The target is a DUF721 domain-containing protein from the Bacteroidota/Chlorobiota group.

Target sequence: MPADGPRPLGEVLKEVIDELGVQEEVDEARVVETWASLAGEKINSVTESAWMKGSTLYVKITSAAWRQELHMNRRKWRDRLNGALEAELVDEIVFR

Starting nanobody, numbered sequentially rather than by an antibody convention: EVQLVESGGGLVQAGGSLRLSCVASGIRVEDSFLAWYRQPPGNERDWVATIGTAVIDYADSVKGRFTVSRDNAKNTLYLQMNSLEPEDTATYYCWDILNDIWGQGTLVTVSS

Structure prediction before any mutation:
Amino acid sequence: MPADGPRPLGEVLKEVIDELGVQEEVDEARVVETWASLAGEKINSVTESAWMKGSTLYVKITSAAWRQELHMNRRKWRDRLNGALEAELVDEIVFR
Amino acid sequence: EVQLVESGGGLVQAGGSLRLSCVASGIRVEDSFLAWYRQPPGNERDWVATIGTAVIDYADSVKGRFTVSRDNAKNTLYLQMNSLEPEDTATYYCWDILNDIWGQGTLVTVSS
């Protein structure tokens, strides 16, 4: 006789939601790590933090001049980042 | 194709000056986000200076002694190095940050 019966809908739904949450966390970590690799030593030294919200990468920059420079090139940075990720995970980068 | 070619390195006594050049092709230095790095013998590359539209910034160890600049007509990035110290001995590289292109480097040796 089977060891398992039918699974309740709520239990199955929770497992799917949990797996989607883990995948999102993995993708977000990949984005942040790839950004740090592309940005290099000096830009990382003026970076306080970086995080994803939705499909937007936020990068907090401690220097106003560096922030402005990065902002002006944000689309090139985004395209390089998605290229390195081999996926279109980031729709925009916000430097603040 | 972006190319960067450094020149102007050489042997200089402590307290002396040198001007390094980085001639660019495939980009306009006027609109570019460029940096100088240096690699002392047996060490990692260290950031020296960056110049862009909004940024002109220097490593603490070179502030007041080094000046980065551009000659847009010659499409050339410069590093003016004054009051050189033996610790400034390194191979100096220019870097196009957005395209991730490095020059070949130019050796600066500062003797005491």

All structures and binding effects described here are inferred by computation, and none has been observed experimentally.

## Round 1: Asp100Ile

The mutation Asp100Ile, in the binder's CDR3, reduces predicted binding. Isoleucine lies against target Arg80, as aspartate does, but gains no new partner, and the backbone hydrogen bond from binder Ile97 to that arginine disappears. Giving up a negative charge beside a positive residue, with no extra packing in return, probably accounts for the loss. The starting design remains the current lead.

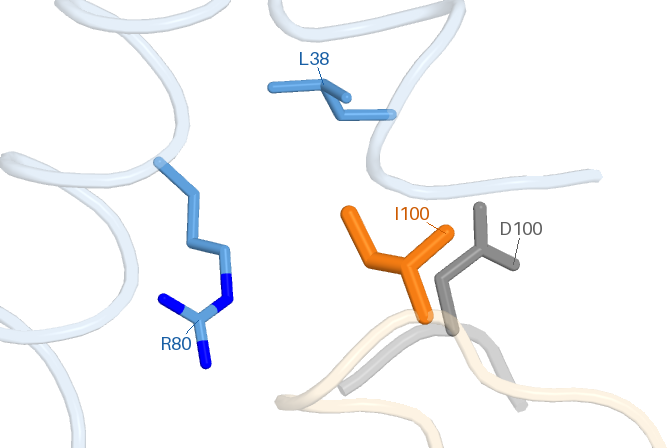
Asp100Ile near target Leu38 and Arg80, with the old side chain in gray, the new one in orange and target residues in blue. In every panel, a dashed line is a polar contact in that particular model; the text counts only contacts that most of the models share.

## Round 2: Gly52Arg/Val55Ile/Leu98Gly

With Gly52Arg/Val55Ile/Leu98Gly, predicted affinity decreases sharply, and the binder can no longer be placed reliably. In the current lead's CDR2, Gly52 grazes target Glu69, while Val55 sits against target Ala65, Trp66 and Glu69. Larger side chains may crowd this loop. In CDR3, glycine also removes the side chain that rests on target Asn73 and Trp77. Any of these changes could be responsible.

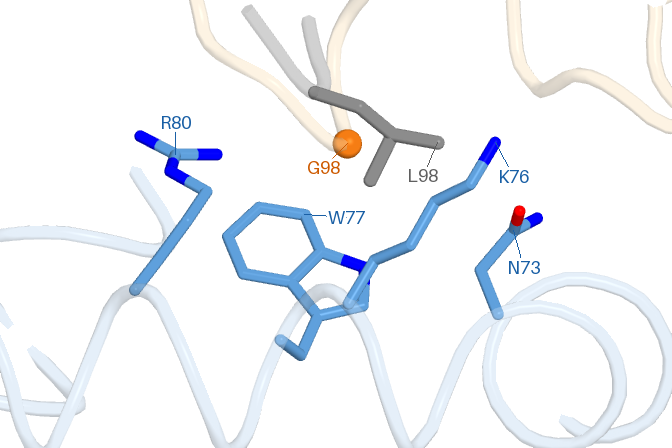
Leu98Gly beside target Asn73, Lys76, Trp77 and Arg80.

## Round 3: Phe33Trp/Ala54Arg/Ile97Gln

The modelled interface deteriorates with Phe33Trp/Ala54Arg/Ile97Gln. In CDR1, Trp33 keeps the phenylalanine's contacts with target Trp66 and Glu69 and extends to Ile43, Leu70 and Trp77. Binder Gln97 trades the hydrogen bond to target Arg80 for bonds to the backbone of Leu38 and Ala39.

CDR2 pays a price: Arg54 lacks the alanine's packing against target Gln68 and Glu69, Thr53 leaves target Met72, and Val55 loses its backbone hydrogen bond to Glu69. The new contacts apparently fail to compensate.

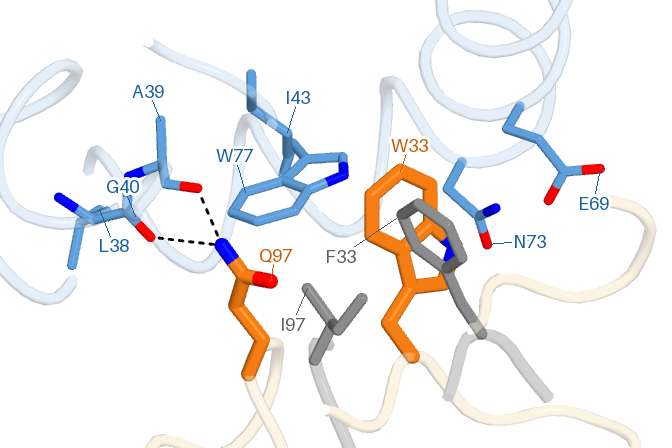
Phe33Trp and Ile97Gln among target Leu38, Ala39, Gly40, Ile43, Glu69, Asn73 and Trp77.

## Round 4: Phe33Leu/Val55Leu/Leu98Arg

Predicted binding is greatly reduced by Phe33Leu/Val55Leu/Leu98Arg, and no dependable complex emerges. Binder Phe33 and Val55 both ordinarily contact target Trp66 and Glu69, so this patch is reshaped at both positions. Arg98 would also bring positive charge near target Lys76 and Arg80. Poor fit and repulsion are both plausible causes.

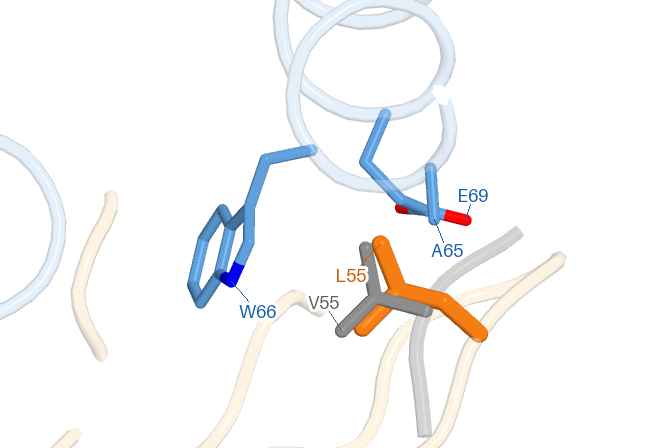
Val55Leu next to target Ala65, Trp66 and Glu69.

## Round 5: Phe33Lys/Asp57Glu/Trp95Ile

Phe33Lys/Asp57Glu/Trp95Ile causes a large decrease in predicted affinity, leaving the binding geometry uncertain. In the current lead, CDR2 residue Asp57 forms a salt bridge with target Lys42 and a hydrogen bond to Trp66. Glutamate preserves the charge, but its extra methylene may misplace it. Meanwhile, Lys33 puts a charge where a ring meets target Trp66, and CDR3 loses the bulk of Trp95, which only brushes target Ala39.

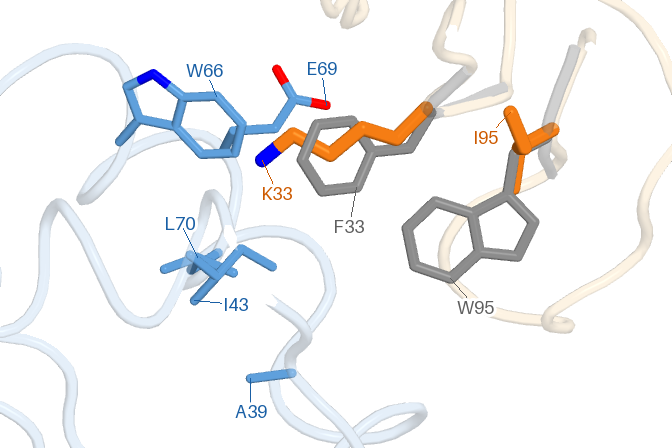
Phe33Lys and Trp95Ile, overlaid on the current lead's pose, with target Ala39, Ile43, Trp66, Glu69 and Leu70.

## Round 6: Asp100Phe

With Asp100Phe, predicted binding is improved. The ring stays against target Arg80 and also reaches Leu38 and Trp77. Binder Ile97 loses its backbone hydrogen bond to Arg80, just as in round 1, although the Leu98 backbone bonds to that arginine in this design. The broader packing probably explains why phenylalanine compensates for the missing charge where isoleucine does not. This variant becomes the current lead.

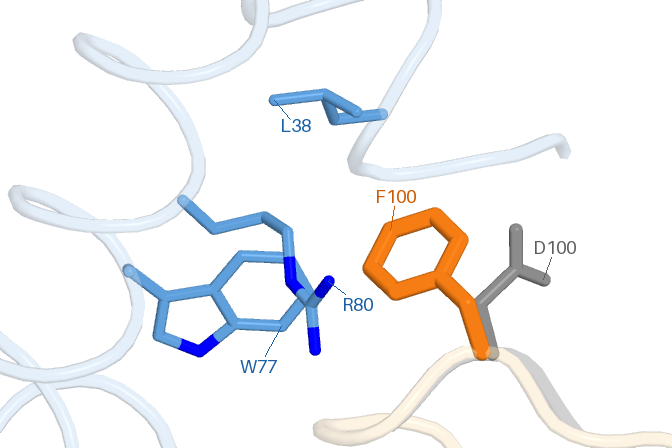
Asp100Phe with target Leu38, Trp77 and Arg80.

## Round 7: Leu98Phe/Asn99Leu/Phe100Glu

The modelled interface deteriorates markedly under Leu98Phe/Asn99Leu/Phe100Glu, all in CDR3. Glu100 gives up target Leu38 and Trp77 but forms a salt bridge with Arg80, and the backbone bond to that arginine shifts from binder position 98 back to Ile97. Phe98 adds target Lys76 to its neighbours, while Leu99 loses the asparagine's faint contact with Arg80. These exchanges do not readily explain so large a decline.

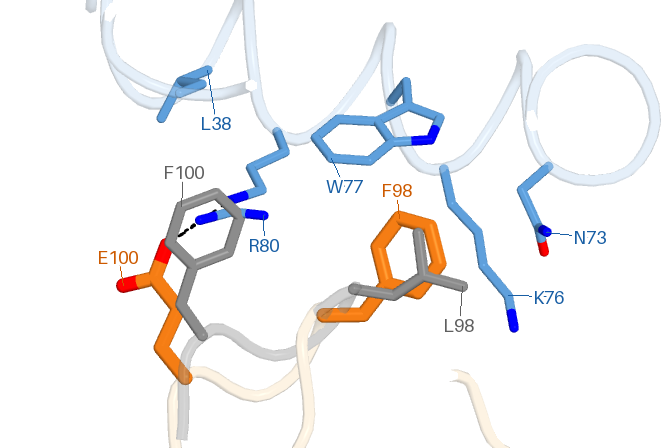
Leu98Phe and Phe100Glu beside target Leu38, Asn73, Lys76, Trp77 and Arg80.

## Round 8: Gly52Tyr/Thr53Lys/Val55Tyr

For Gly52Tyr/Thr53Lys/Val55Tyr, predicted affinity decreases steeply and the model finds no convincing placement. In the current lead, the backbone of binder residues 53 to 55 hydrogen-bonds to target Glu69, holding CDR2 close to a helix. Tyrosines in place of glycine and valine may be too bulky for that approach, though their effects cannot be separated from that of Lys53.

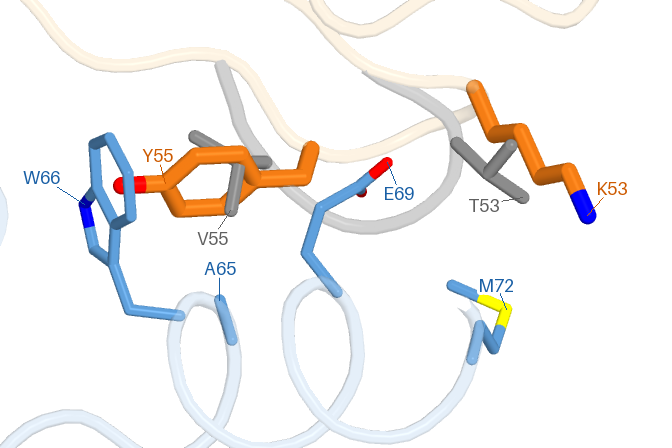
Val55Tyr and Thr53Lys, superimposed on the current lead's pose, with target Ala65, Trp66, Glu69 and Met72.

## Round 9: Phe33Val

Phe33Val leaves predicted binding essentially unchanged. The smaller side chain still meets target Glu69 but no longer reaches Trp66, and binder Asp57 also stops packing against that tryptophan. The ring at position 33 therefore seems dispensable in this background, which suggests that its removal alone does not explain rounds 4 and 5. The current lead keeps Phe33.

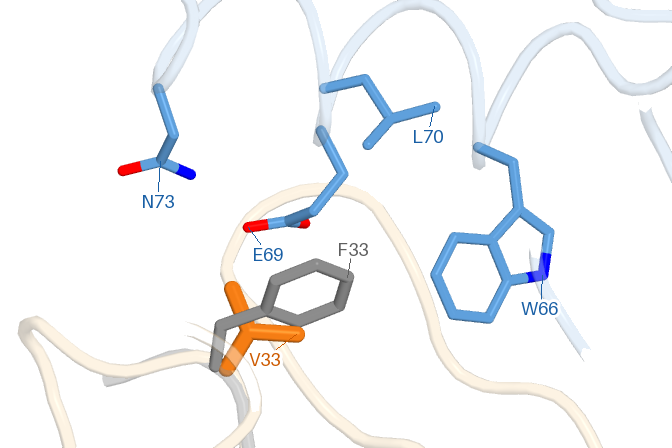
Phe33Val near target Trp66, Glu69, Leu70 and Asn73.

## Round 10: Thr50Phe/Thr53Arg/Phe100Glu

Predicted affinity increases with Thr50Phe/Thr53Arg/Phe100Glu. In CDR2, Phe50 contacts target Lys42 as well as Trp66, plausibly covering the lysine's aliphatic stem. Arg53 keeps the threonine's backbone bond to target Glu69 and its contact with Met72. Glu100 exchanges the ring's wider packing for a salt bridge with target Arg80, and binder Ile97 regains its backbone bond there.

These gains apparently outweigh the approach of framework Asp46 to the like-charged target Glu41. No single mutation can be credited, but Glu100 is evidently tolerable, which shifts suspicion in round 7 toward Phe98 or Leu99. All three mutations pass into the current lead.

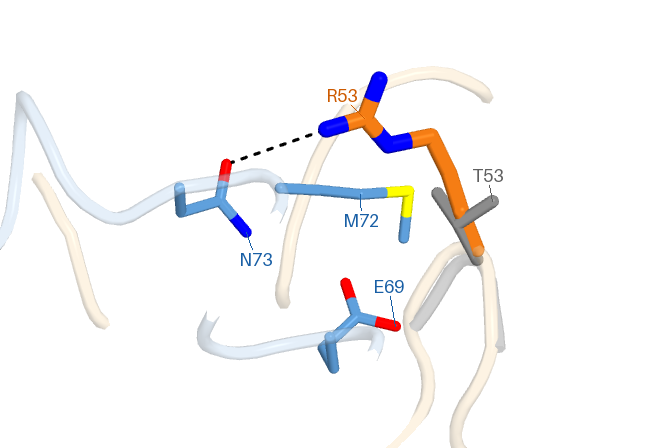
Thr53Arg beside target Glu69, Met72 and Asn73.

## Round 11: Arg28Glu/Ile97Val/Leu98Met

The modelled interface improves with Arg28Glu/Ile97Val/Leu98Met. Binder Val97 preserves both the contact with target Trp77 and the backbone bond to Arg80. Met98 reaches target Lys76 in addition to Asn73 and Trp77, and its flexible, unbranched chain may follow the helix surface better than leucine does. Position 28, in CDR1, has no persistent target contact before or after, so any contribution is presumably indirect. The three mutations are carried forward together.

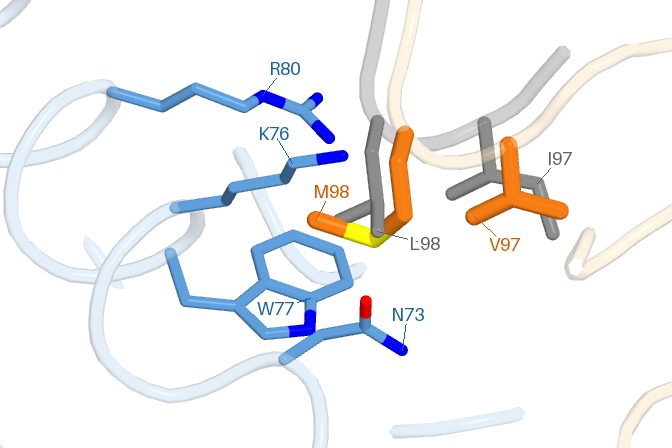
Leu98Met and Ile97Val with target Asn73, Lys76, Trp77 and Arg80.

## Round 12: Phe50Leu/Val55Ala/Glu100Lys

Under Phe50Leu/Val55Ala/Glu100Lys, predicted binding is strongly reduced. Binder Leu50 keeps target Trp66 and picks up Ala65 but loses Lys42, while Ala55 is too short to reach Trp66. Lys100 replaces the salt bridge with a positive charge beside target Arg80. Thinner packing and repulsion probably act together, and relief of the clash in charge between binder Asp46 and target Glu41 does not offset them.

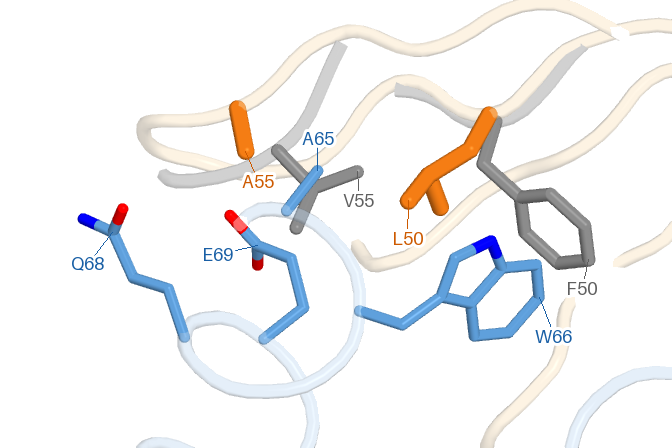
Val55Ala and Phe50Leu with target Ala65, Trp66, Gln68 and Glu69, the old binder overlaid on the new pose.

## Round 13: Ala54Leu/Val97Leu/Glu100Asp

Predicted affinity decreases substantially with Ala54Leu/Val97Leu/Glu100Asp. Binder Leu54 retains the alanine's contacts and adds target Met72, Leu97 keeps Trp77 and the backbone bond to Arg80, and Asp100 still forms the salt bridge. The contacts do not account for the result. Strain from the larger side chains or the shorter acid is possible but unproven.

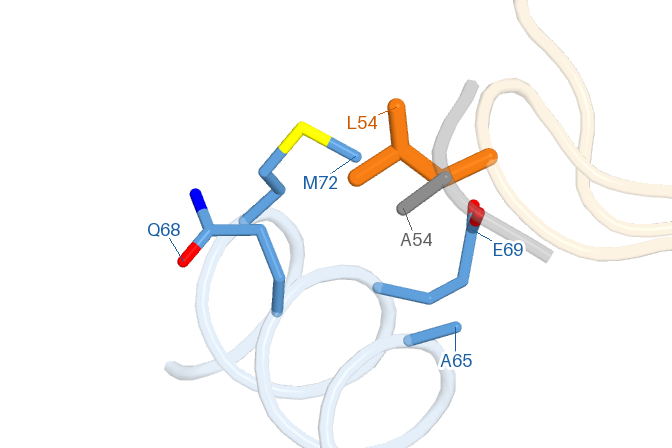
Ala54Leu among target Ala65, Gln68, Glu69 and Met72.

## Round 14: Gly52Asn/Asp57Tyr/Glu100Pro

With Gly52Asn/Asp57Tyr/Glu100Pro, the modelled interface deteriorates severely, and no trustworthy arrangement remains. The binder loses the acids that pair with target Lys42 and Arg80. Proline also restricts the CDR3 backbone, and asparagine adds a side chain close to target Glu69, so several causes are possible.

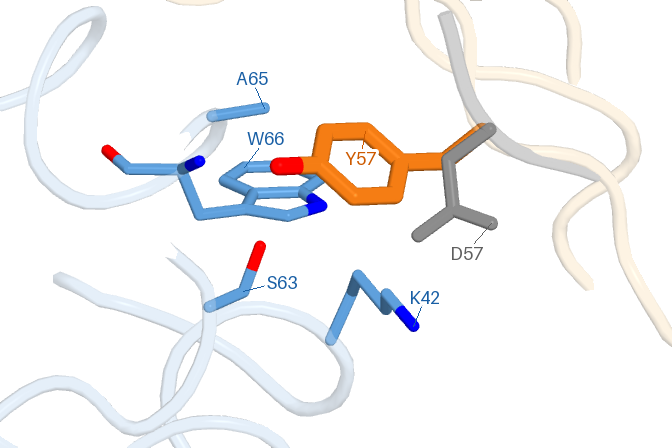
Asp57Tyr, placed on the current lead's pose, with target Lys42, Ser63, Ala65 and Trp66.

## Round 15: Arg53Trp

On its own, Arg53Trp reduces predicted binding. Tryptophan maintains the backbone bond to target Glu69 and the contact with Met72, but neighbouring binder Ala54 no longer packs against Glu69. The rigid indole may nudge the loop aside. Losing a positive charge near the glutamate could also matter, although Arg53 forms no salt bridge with it in the model.

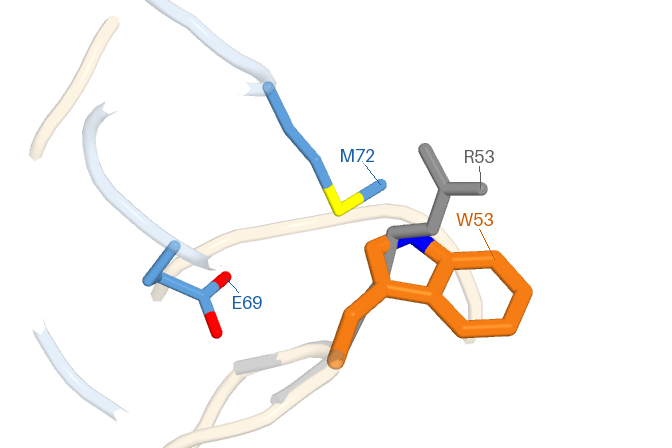
Arg53Trp next to target Glu69 and Met72.

## Round 16: Val55Trp/Asp57Val/Val97Gln

A large decrease in predicted affinity follows Val55Trp/Asp57Val/Val97Gln, and the binder's position becomes unreliable. Trp55 probably overfills the space beside target Ala65 and Trp66, while the Val57 side chain can neither pair with target Lys42 nor hydrogen-bond to Trp66. Gln97 is compatible with a defined complex in round 3, so the CDR2 mutations are the likelier causes.

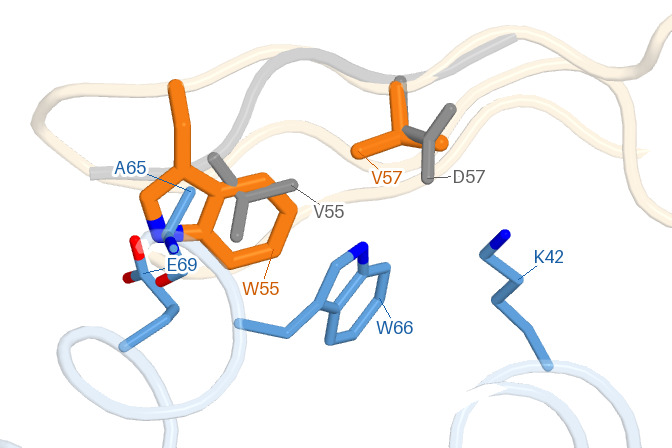
Val55Trp and Asp57Val, overlaid on the current lead's pose, with target Lys42, Ala65, Trp66 and Glu69.

## Round 17: Asp57Tyr

Predicted binding is drastically reduced by Asp57Tyr alone, which leaves no credible complex. The binder's aspartate pairs with target Lys42 while hydrogen-bonding to and resting against Trp66, a combination that a large neutral ring is unlikely to reproduce. This mutation would thus suffice to explain round 14, whatever its companions contribute.

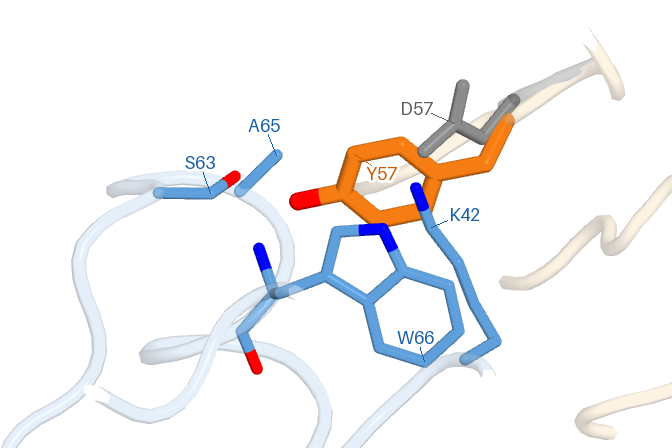
Asp57Tyr as the sole mutation, superimposed on the current lead's pose, near target Lys42, Ser63, Ala65 and Trp66.

## Round 18: Phe33Leu/Asp57Gln/Glu100Ile

Phe33Leu/Asp57Gln/Glu100Ile makes the modelled interface deteriorate considerably. Binder Leu33 still contacts target Trp66 and Glu69. Gln57 hydrogen-bonds to target Lys42 and Trp66 but cannot form a salt bridge, and Ile100 only skims target Leu38 and Arg80. Since position 33 tolerates valine in round 9, the loss of the charge pairs is the more probable explanation.

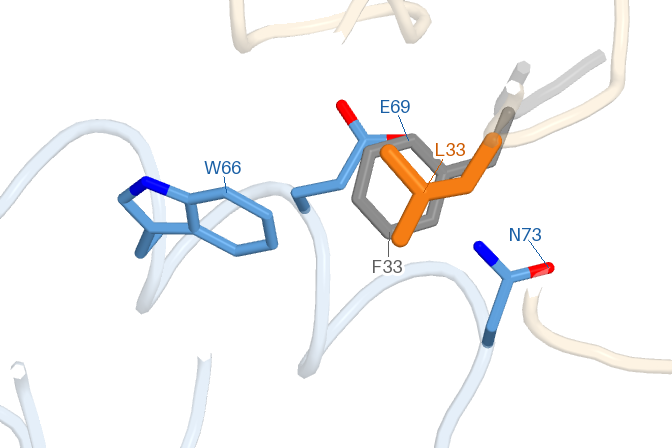
Phe33Leu beside target Trp66, Glu69 and Asn73.

## Round 19: Gly52Met/Asp57Thr/Met98Phe

With Gly52Met/Asp57Thr/Met98Phe, predicted affinity decreases heavily, and the model settles on no clear binding mode. Binder Thr57 lacks the charge to pair with target Lys42, Met52 may crowd CDR2 near target Glu69, and Phe98 puts a rigid ring where methionine follows target Asn73, Lys76 and Trp77. Their separate effects remain unresolved.

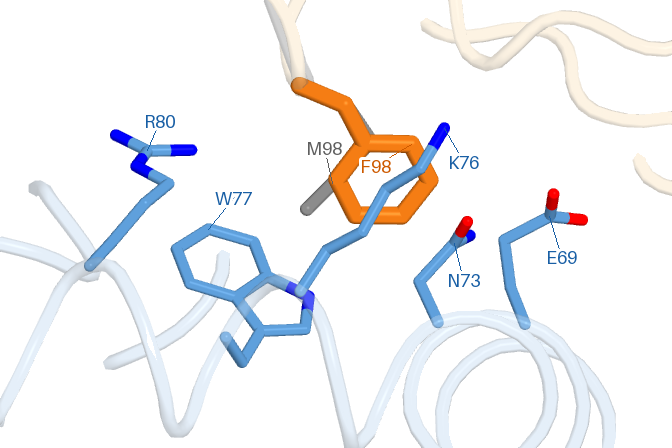
Met98Phe, laid over the current lead's pose, with target Glu69, Asn73, Lys76, Trp77 and Arg80.

## What the predictions favor

The best design overall comes from round 11 and differs from the start by Arg28Glu/Thr50Phe/Thr53Arg/Ile97Val/Leu98Met/Asp100Glu. Its predicted binding is greatly improved, and its interface is modelled with confidence.

Final sequence: EVQLVESGGGLVQAGGSLRLSCVASGIEVEDSFLAWYRQPPGNERDWVAFIGRAVIDYADSVKGRFTVSRDNAKNTLYLQMNSLEPEDTATYYCWDVMNEIWGQGTLVTVSS

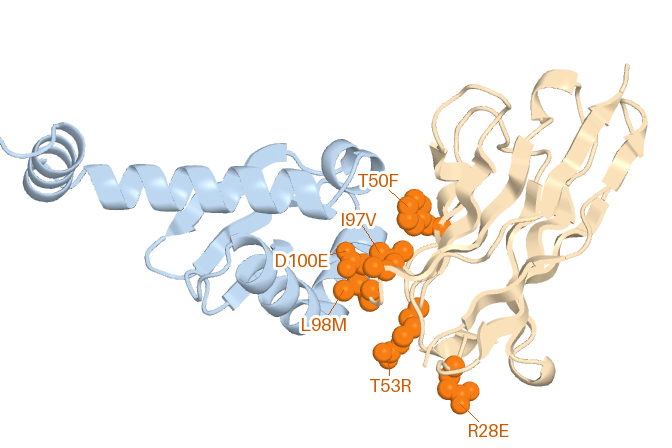
The whole final complex, with the target in pale blue, the binder in pale orange and side chains that differ from the start as orange spheres.

The predictions favor a binder with acids facing target Lys42 and Arg80 and hydrophobic side chains against Trp66 and Trp77. Binder Asp57 has the clearest support: tyrosine alone is enough to disrupt the modelled complex, and every variant replacing the aspartate fares much worse. Position 100 accommodates either glutamate, which pairs with target Arg80, or phenylalanine, which spreads onto Leu38 and Trp77.

In CDR2, the favored arrangement keeps Gly52, Ala54 and Val55, presumably letting the backbone reach target Glu69, although none of these is mutated in isolation. Arginine is preferred to tryptophan at position 53, and Phe50 suits target Lys42 and Trp66. In CDR3, Val97 and Met98 offer moderately sized hydrophobic side chains to target Trp77, while CDR1 position 33 appears more permissive.

The changes to avoid are added bulk at binder positions 52, 54 and 55, shrinking Val55, replacing Asp57, and placing isoleucine or a positive charge opposite target Arg80.